User: Which surface does this minibinder cover on its target, a bacterial type I restriction modification DNA specificity domain protein?

Target: MEFGAMAKIVRGASPRPISKFITESEKGIPWIKIGDVEKDSKYVSKTKERITQAGSEKSRLVYKGDFIMSNSMSFGRPYILDIDGCIHDGWLSISSFEDLCSPDYLYHYLLTDTMQHMMRKNASNGTVQNLNAEIVRQLIIVLPPLSQQSQAVSVLDNFDTLTNSLSEGLPKEIELRQKQYEYWREQLFKF

Starting binder: MSEFEKLREEIEELAKYVPKKEVAKVRREAYEQFAEPLEELAEAYKKGASEEEIEKALKRFDEAEDKAMEMIIKRLKELKKEKEKRQ

A model of the two together, with the target as the first chain:
Amino acid sequence: MEFGAMAKIVRGASPRPISKFITESEKGIPWIKIGDVEKDSKYVSKTKERITQAGSEKSRLVYKGDFIMSNSMSFGRPYILDIDGCIHDGWLSISSFEDLCSPDYLYHYLLTDTMQHMMRKNASNGTVQNLNAEIVRQLIIVLPPLSQQSQAVSVLDNFDTLTNSLSEGLPKEIELRQKQYEYWREQLFKF
Amino acid sequence: MSEFEKLREEIEELAKYVPKKEVAKVRREAYEQFAEPLEELAEAYKKGASEEEIEKALKRFDEAEDKAMEMIIKRLKELKKEKEKRQ
């Protein structure tokens, strides 16, 4: 199934000039930037900056549970929103998939070497490497029954926890656990 | 080369000679064998368990994964041999 047939995929938008809309007000809308996510984080939970209501009307509103994906820096890495907010034109939003696919299943699916390679390959056709919404809409997503999605997610979430917990361990141990994670992630999506 | 890497290489070589649907079935059976040890290991890290508890959980996971991978190898060898008999 094409990703664009199962989900709404839309590019973000920036109010111009952004400096006019940045606010310190706690009533401001979270303004999501790549610097607001930690490396290897699954979720976006907070932002350093906010924009005014007027700014949000000129931007892309996104909601808790939606997916976002950077279309340039951290290219192709997915994140799940744990907050509402706005995204600038360096992001894609992905929504309206929940009836067919859990966010957790989709997170791991997009992180597979196969999917990451396809996104990089297709995006490299331009002057600047960009992952536009049409490239993402054309990706083929395999959707097993929800029970099989849950089984895959359970195993892969536990691997993700393991590898993230070893960041200060012995180099050989870290390397082994990352190789195990990458292997089983790739295999679990072969139906 | 680690034990995991040796077993992985053997599985991938054997998989070339077995129908993809049969390989997928064998892999799903193997996941069940290490899923619980892996979950317990992840929980031990999340709760900040002692080094001794973590080492025990790691050993249990590695042993379960090795057994699961050895099961895959055994099953793929059997399926490959069955295919050769039909020729």

Expert: It covers the target's C-terminal helices and nearby loops, where hydrophobic residues such as Phe159, Leu162 and Trp184 lie among polar and charged ones. All structures and binding outcomes here are computed, not measured. Residues numbered above 140 are the target's, and the rest belong to the three-helix binder. Each design is built on and compared with the reference, the best so far, initially the starting binder.

User: What happens with methionine in place of both Leu38 and Leu41, and asparagine in place of Asp62?

Expert: This is a far poorer predicted binder, with no reliable pose. In the reference, Leu38 rests against Val155, Asn158 and Phe159, Leu41 meets Leu162, and Asp62 forms a salt bridge with Arg177. Flexible methionines may fit less snugly, and asparagine lacks the charge, but these effects cannot be separated.

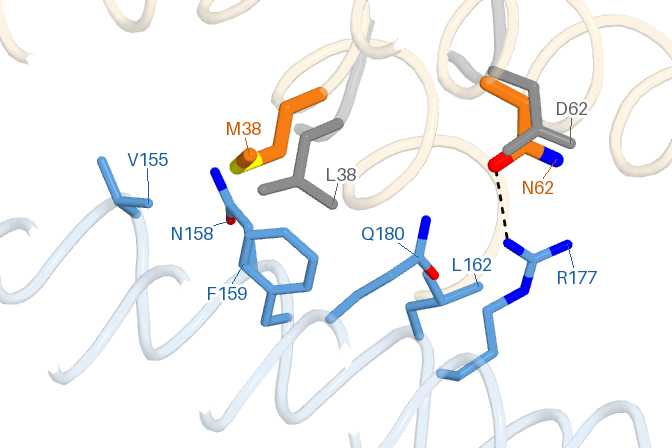
Methionine at 38 and asparagine at 62 near target Val155, Phe159 and Arg177, with old side chains gray, new ones orange and target residues blue. Throughout, dashed lines are the polar contacts of just the one model drawn; a bond that most other predictions lack is treated as absent in the text.

User: And tyrosine in place of Glu39?

Expert: The predicted effect is neutral, so the reference stays. Both side chains lie against Asn158, suggesting that this contact needs no charge.

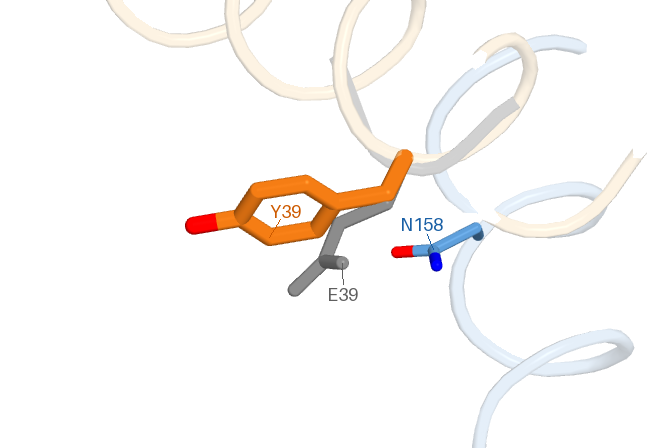
Tyrosine at 39 beside target Asn158.

User: What about aspartate in place of Arg27, methionine in place of Lys46 and glutamate in place of Met69?

Expert: The predicted effect is strongly negative, and the binder's placement becomes uncertain. Arg27 hydrogen-bonds to Gln187 in the reference, Lys46 touches Thr161, and Met69 leans on Trp184. Putting a charge against that tryptophan could be costly, though no mutation is isolated.

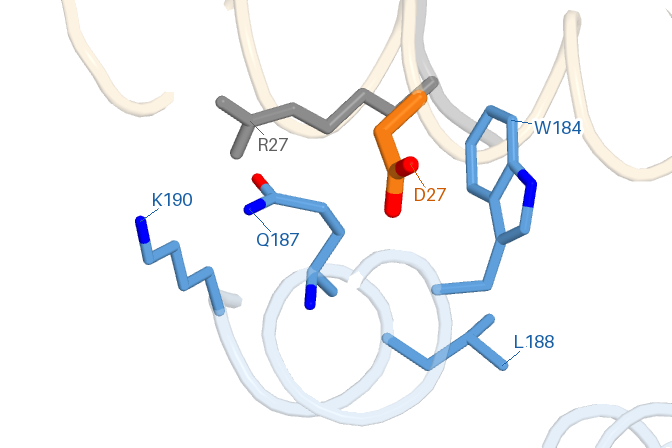
Aspartate at 27, overlaid on the reference pose near target Gln187 and Lys190.

User: Leucine in place of Phe34, with histidine in place of Leu38?

Expert: That makes a much poorer predicted binder, without a dependable pose. Phe34 normally spans Phe159 and Trp184. Shrinking it while putting a polar ring at 38 probably disrupts the hydrophobic center of the interface.

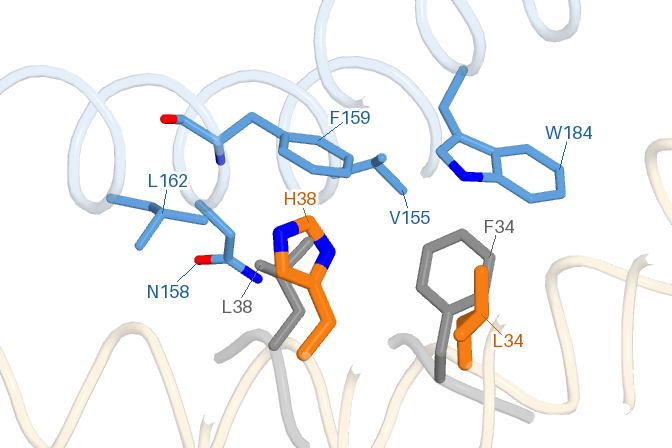
Leucine at 34 and histidine at 38 near target Val155, Phe159 and Trp184.

User: How do serine in place of Ala42 and proline in place of Glu65 fare?

Expert: Their predicted effect is sharply negative, leaving no trustworthy complex. Ala42 sits against Asn158 and Thr161, while Glu65 hydrogen-bonds to Gln180 and Trp184. Proline cannot make those side-chain bonds and may distort the binder's third helix. Serine's share is unknown.

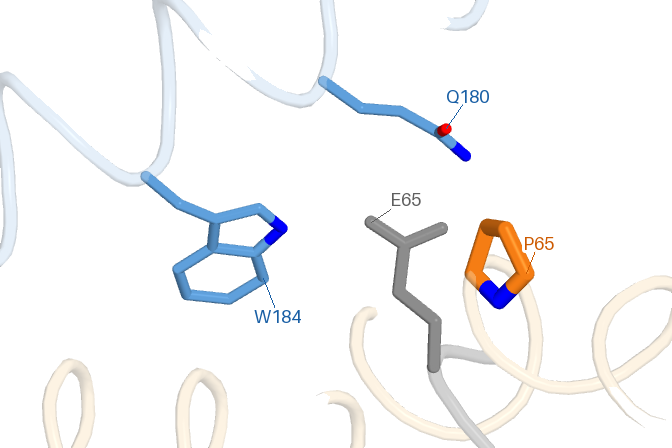
Proline at 65, overlaid on the reference pose near target Gln180 and Trp184.

User: Take glutamate in place of Asp62 and alanine in place of Ile72.

Expert: The design is a poorer predicted binder. Glutamate keeps the salt bridge to Arg177 and also lies against it, but alanine loses isoleucine's contact with Trp184. That loss is a plausible cause, although the longer acid could contribute.

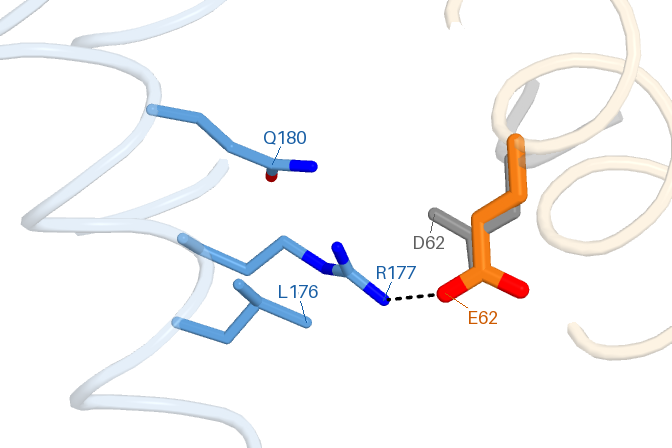
Glutamate at 62 near target Leu176, Arg177 and Gln180.

User: Valine in place of Arg28, plus phenylalanine in place of Leu38?

Expert: Here the predicted effect is heavily negative, with no settled pose. Arg28 only grazes Gln148 and Phe191, whereas Leu38 is central and a ring may crowd its site. Methionine, histidine and phenylalanine at 38 all accompany large losses, hinting that leucine's shape matters, though none appears alone.

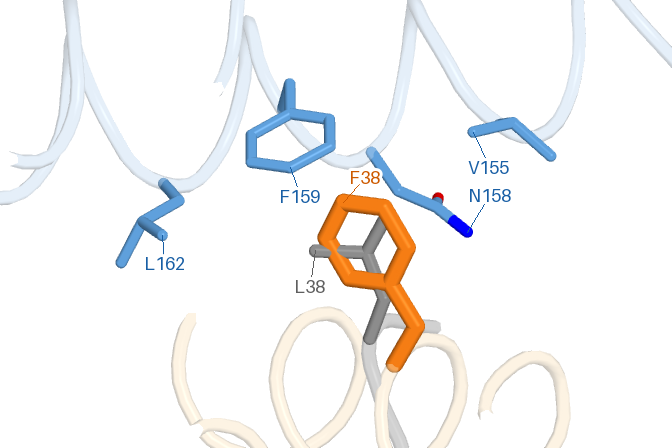
Phenylalanine at 38 among target Val155, Asn158, Phe159 and Leu162.

User: What of phenylalanine in place of Tyr31 and lysine in place of Glu63?

Expert: Predicted binding is about the same, and neither is kept. Phenylalanine retains tyrosine's contact with Leu188 and adds Trp184, which Glu65 now also rests against. Position 63 has no lasting target contact either way. The tyrosine hydroxyl seems dispensable.

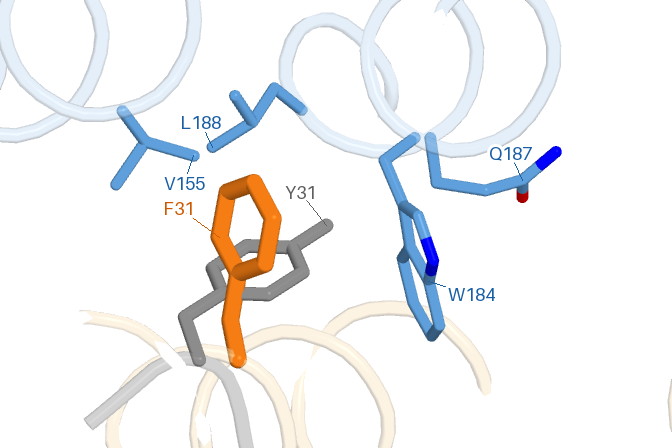
Phenylalanine at 31 near target Trp184 and Leu188.

User: And alanine in place of Tyr31?

Expert: This is a better predicted binder and becomes the reference. Alanine touches Trp184 as well as Leu188, and Arg28 settles against Phe191, although Ile72 loses Trp184. Since tyrosine and phenylalanine perform alike, removing the ring may be what helps, perhaps by letting the helix sit closer.

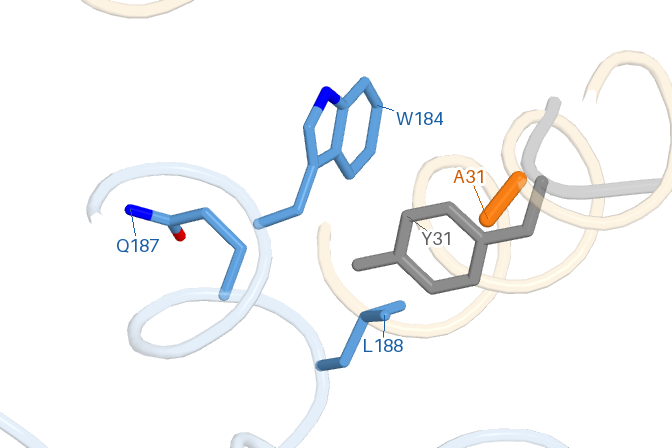
Alanine at 31 near target Trp184, Gln187 and Leu188.

User: What comes of valine in place of Lys20, alanine in place of Arg27 and lysine in place of Leu58?

Expert: The predicted effect is positive, and all three join the reference. Where Leu58 only brushed Glu173 and Arg177, lysine forms a salt bridge with Glu173. Alanine at 27 gives up hydrogen bonds to Tyr183 and Gln187 but still touches Gln187, and it removes a positive charge beside Lys190. Position 20, previously out of contact, just reaches Lys190.

Elsewhere, Tyr45 gains a hydrogen bond to Glu173, Phe61 meets Arg177, and Arg28 shifts from Phe191 to Gln148, while Glu12 loses its bond to Tyr183 and Ala31 leaves Leu188. Better charge matching may explain the gain, but no single mutation can be credited.

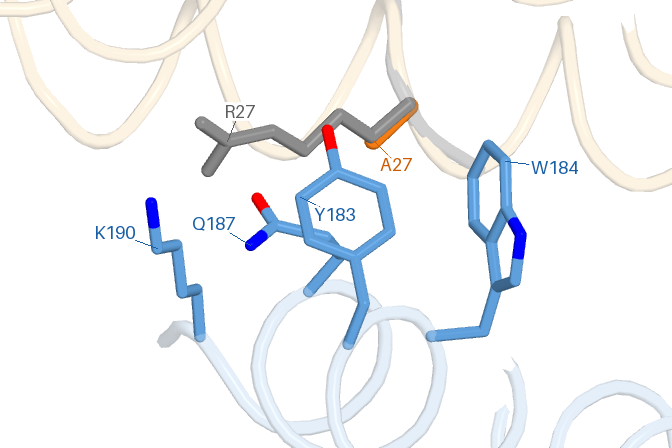
Alanine at 27 near target Tyr183, Gln187 and Lys190.

User: Tryptophan in place of Tyr45?

Expert: This mutation alone gives a far poorer predicted binder that cannot be placed reliably. Tyrosine fits against Leu162, Ser165 and Leu166 while bonding to Glu173. The larger indole lacks its hydroxyl and probably fits that space badly.

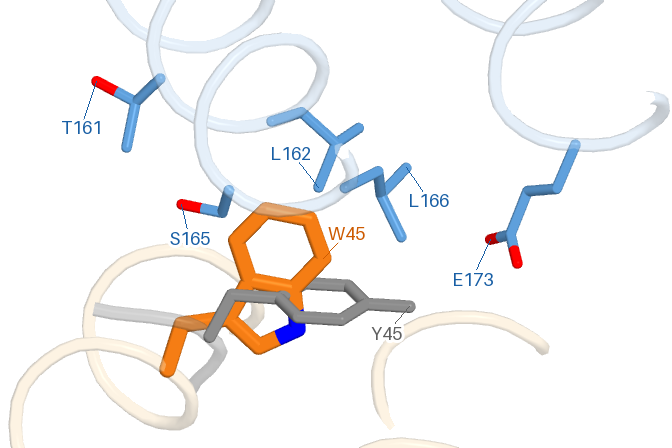
Tryptophan at 45, overlaid on the reference pose near target Leu162, Leu166 and Glu173.

User: How about glutamine in place of Lys58?

Expert: The predicted effect is strongly negative, with no convincing pose. Neutral glutamine cannot form the salt bridge to Glu173, which suggests that the pairing matters in this reference. Earlier designs dock with leucine here, however, so charge may not be the whole explanation.

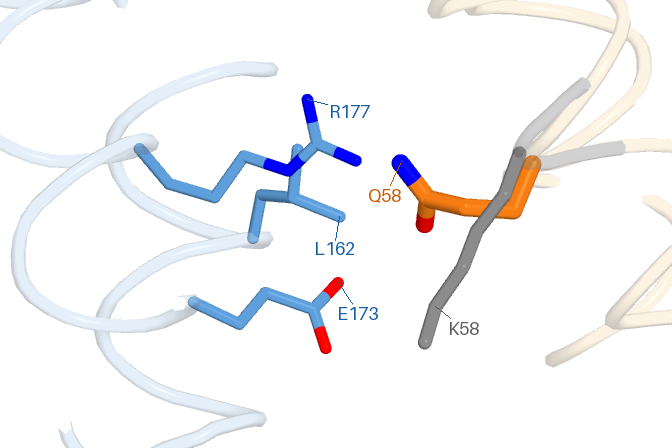
Glutamine at 58, overlaid on the reference pose near target Glu173 and Arg177.

User: And glutamate in place of Lys58, with threonine in place of Phe61?

Expert: The result is a much poorer predicted binder, in a different pose. Position 58 leaves Glu173 for Gln151, and position 61 trades Phe159 and Arg177 for a glancing touch on Val155. Repulsion from Glu173 and loss of the aromatic ring could both contribute.

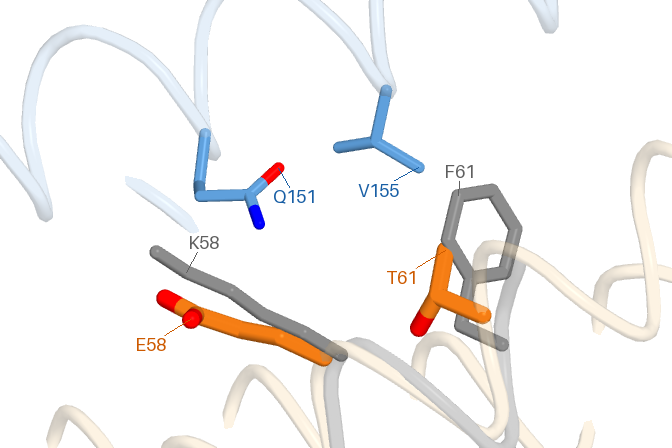
Glutamate at 58 and threonine at 61 near target Gln151 and Val155, with the reference binder overlaid on the new pose.

User: Aspartate in place of Glu39?

Expert: The predicted effect is negligible, so glutamate stays. A hydrogen bond to Asn158 replaces simple packing against it, without evident benefit. As with tyrosine, the position appears tolerant.

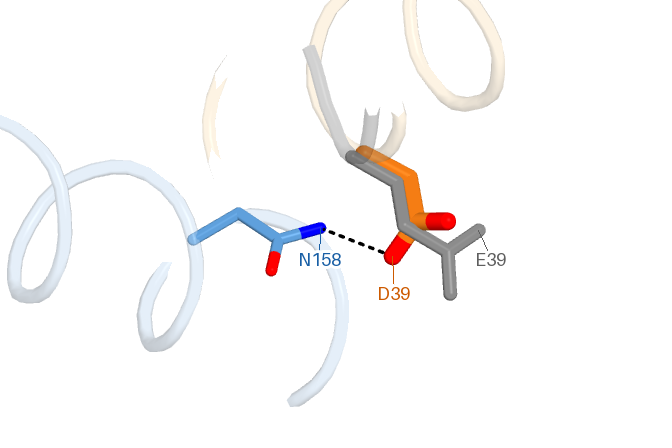
Aspartate at 39 beside target Asn158.

User: Suppose aspartate in place of Glu39 comes with arginine in place of Glu5 and tyrosine in place of Ala42?

Expert: Together they make a far poorer predicted binder, its position unresolved. Aspartate alone is neutral, so suspicion falls on the others. Arginine replaces Glu5's salt bridge to Lys179 with a like charge, and tyrosine may be too bulky against Asn158 and Thr161.

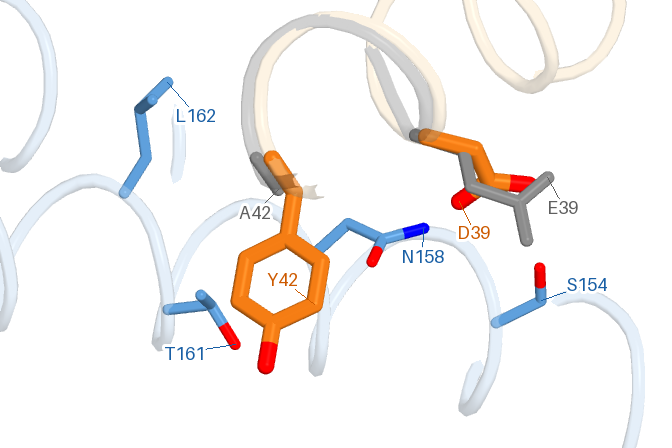
Tyrosine at 42 and aspartate at 39, overlaid on the reference pose near target Asn158, Thr161 and Leu162.

User: What about glycine in place of Ala24 and valine in place of Ala42?

Expert: The predicted effect is positive, and both enter the reference. Valine keeps Asn158 and Thr161 and also reaches Leu162. Position 24 goes from resting on Lys190 to skimming it and Gln187, while Val20 and Val23 settle against Lys190 and Lys21 against Phe191. Arg28 loses Gln148, Glu39 loses Asn158, and Tyr45's bond to Glu173 disappears, so that bond seems inessential. Valine may fill spare room and glycine allow a closer approach, but their contributions are inseparable.

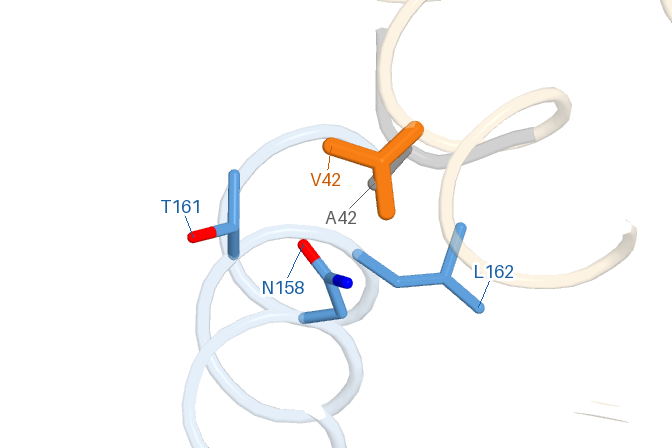
Valine at 42 against target Asn158, Thr161 and Leu162.

User: Which design is best overall?

Expert: That one, a far better predicted binder than the start, with a confidently modelled interface. It carries Val20, Gly24, Ala27, Ala31, Val42 and Lys58.

Final binder: MSEFEKLREEIEELAKYVPVKEVGKVAREAAEQFAEPLEELVEAYKKGASEEEIEKAKKRFDEAEDKAMEMIIKRLKELKKEKEKRQ

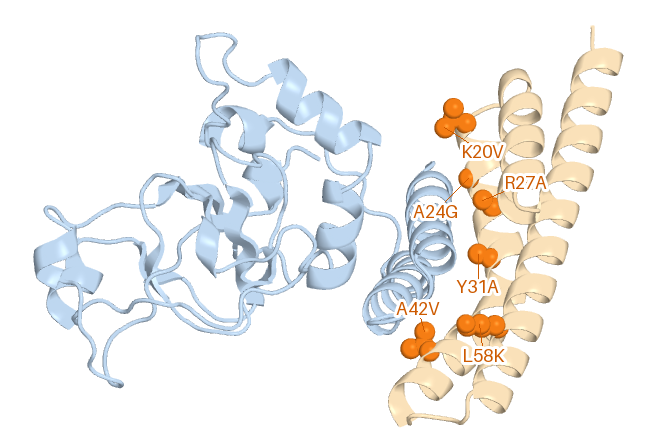
The final complex, with the target pale blue, the binder pale orange and side chains that differ from the start as orange spheres.

User: What does this target want from a binder?

Expert: The predictions favor a closely fitted hydrophobic center: binder Phe34, Leu38, Leu41, Val42, Tyr45 and Phe61 over the target stretch from Val155 to Leu166, with Met69 and Ile72 against Trp184. They also favor complementary charges, pairing Glu5 with Lys179, Lys58 with Glu173 and Asp62 with Arg177, plus hydrogen bonds from Glu65 to Gln180 and Trp184. Small side chains suit binder position 31, and possibly 24 and 27, facing the target's C-terminal end. Position 39 tolerates variety.

They disfavor tryptophan at 45 and glutamine at 58. Less certainly, because the evidence comes from combined mutations, they argue against replacing Leu38, shrinking Phe34, Phe61 or Ile72, putting a large ring at 42 or proline at 65, and reversing the paired charges.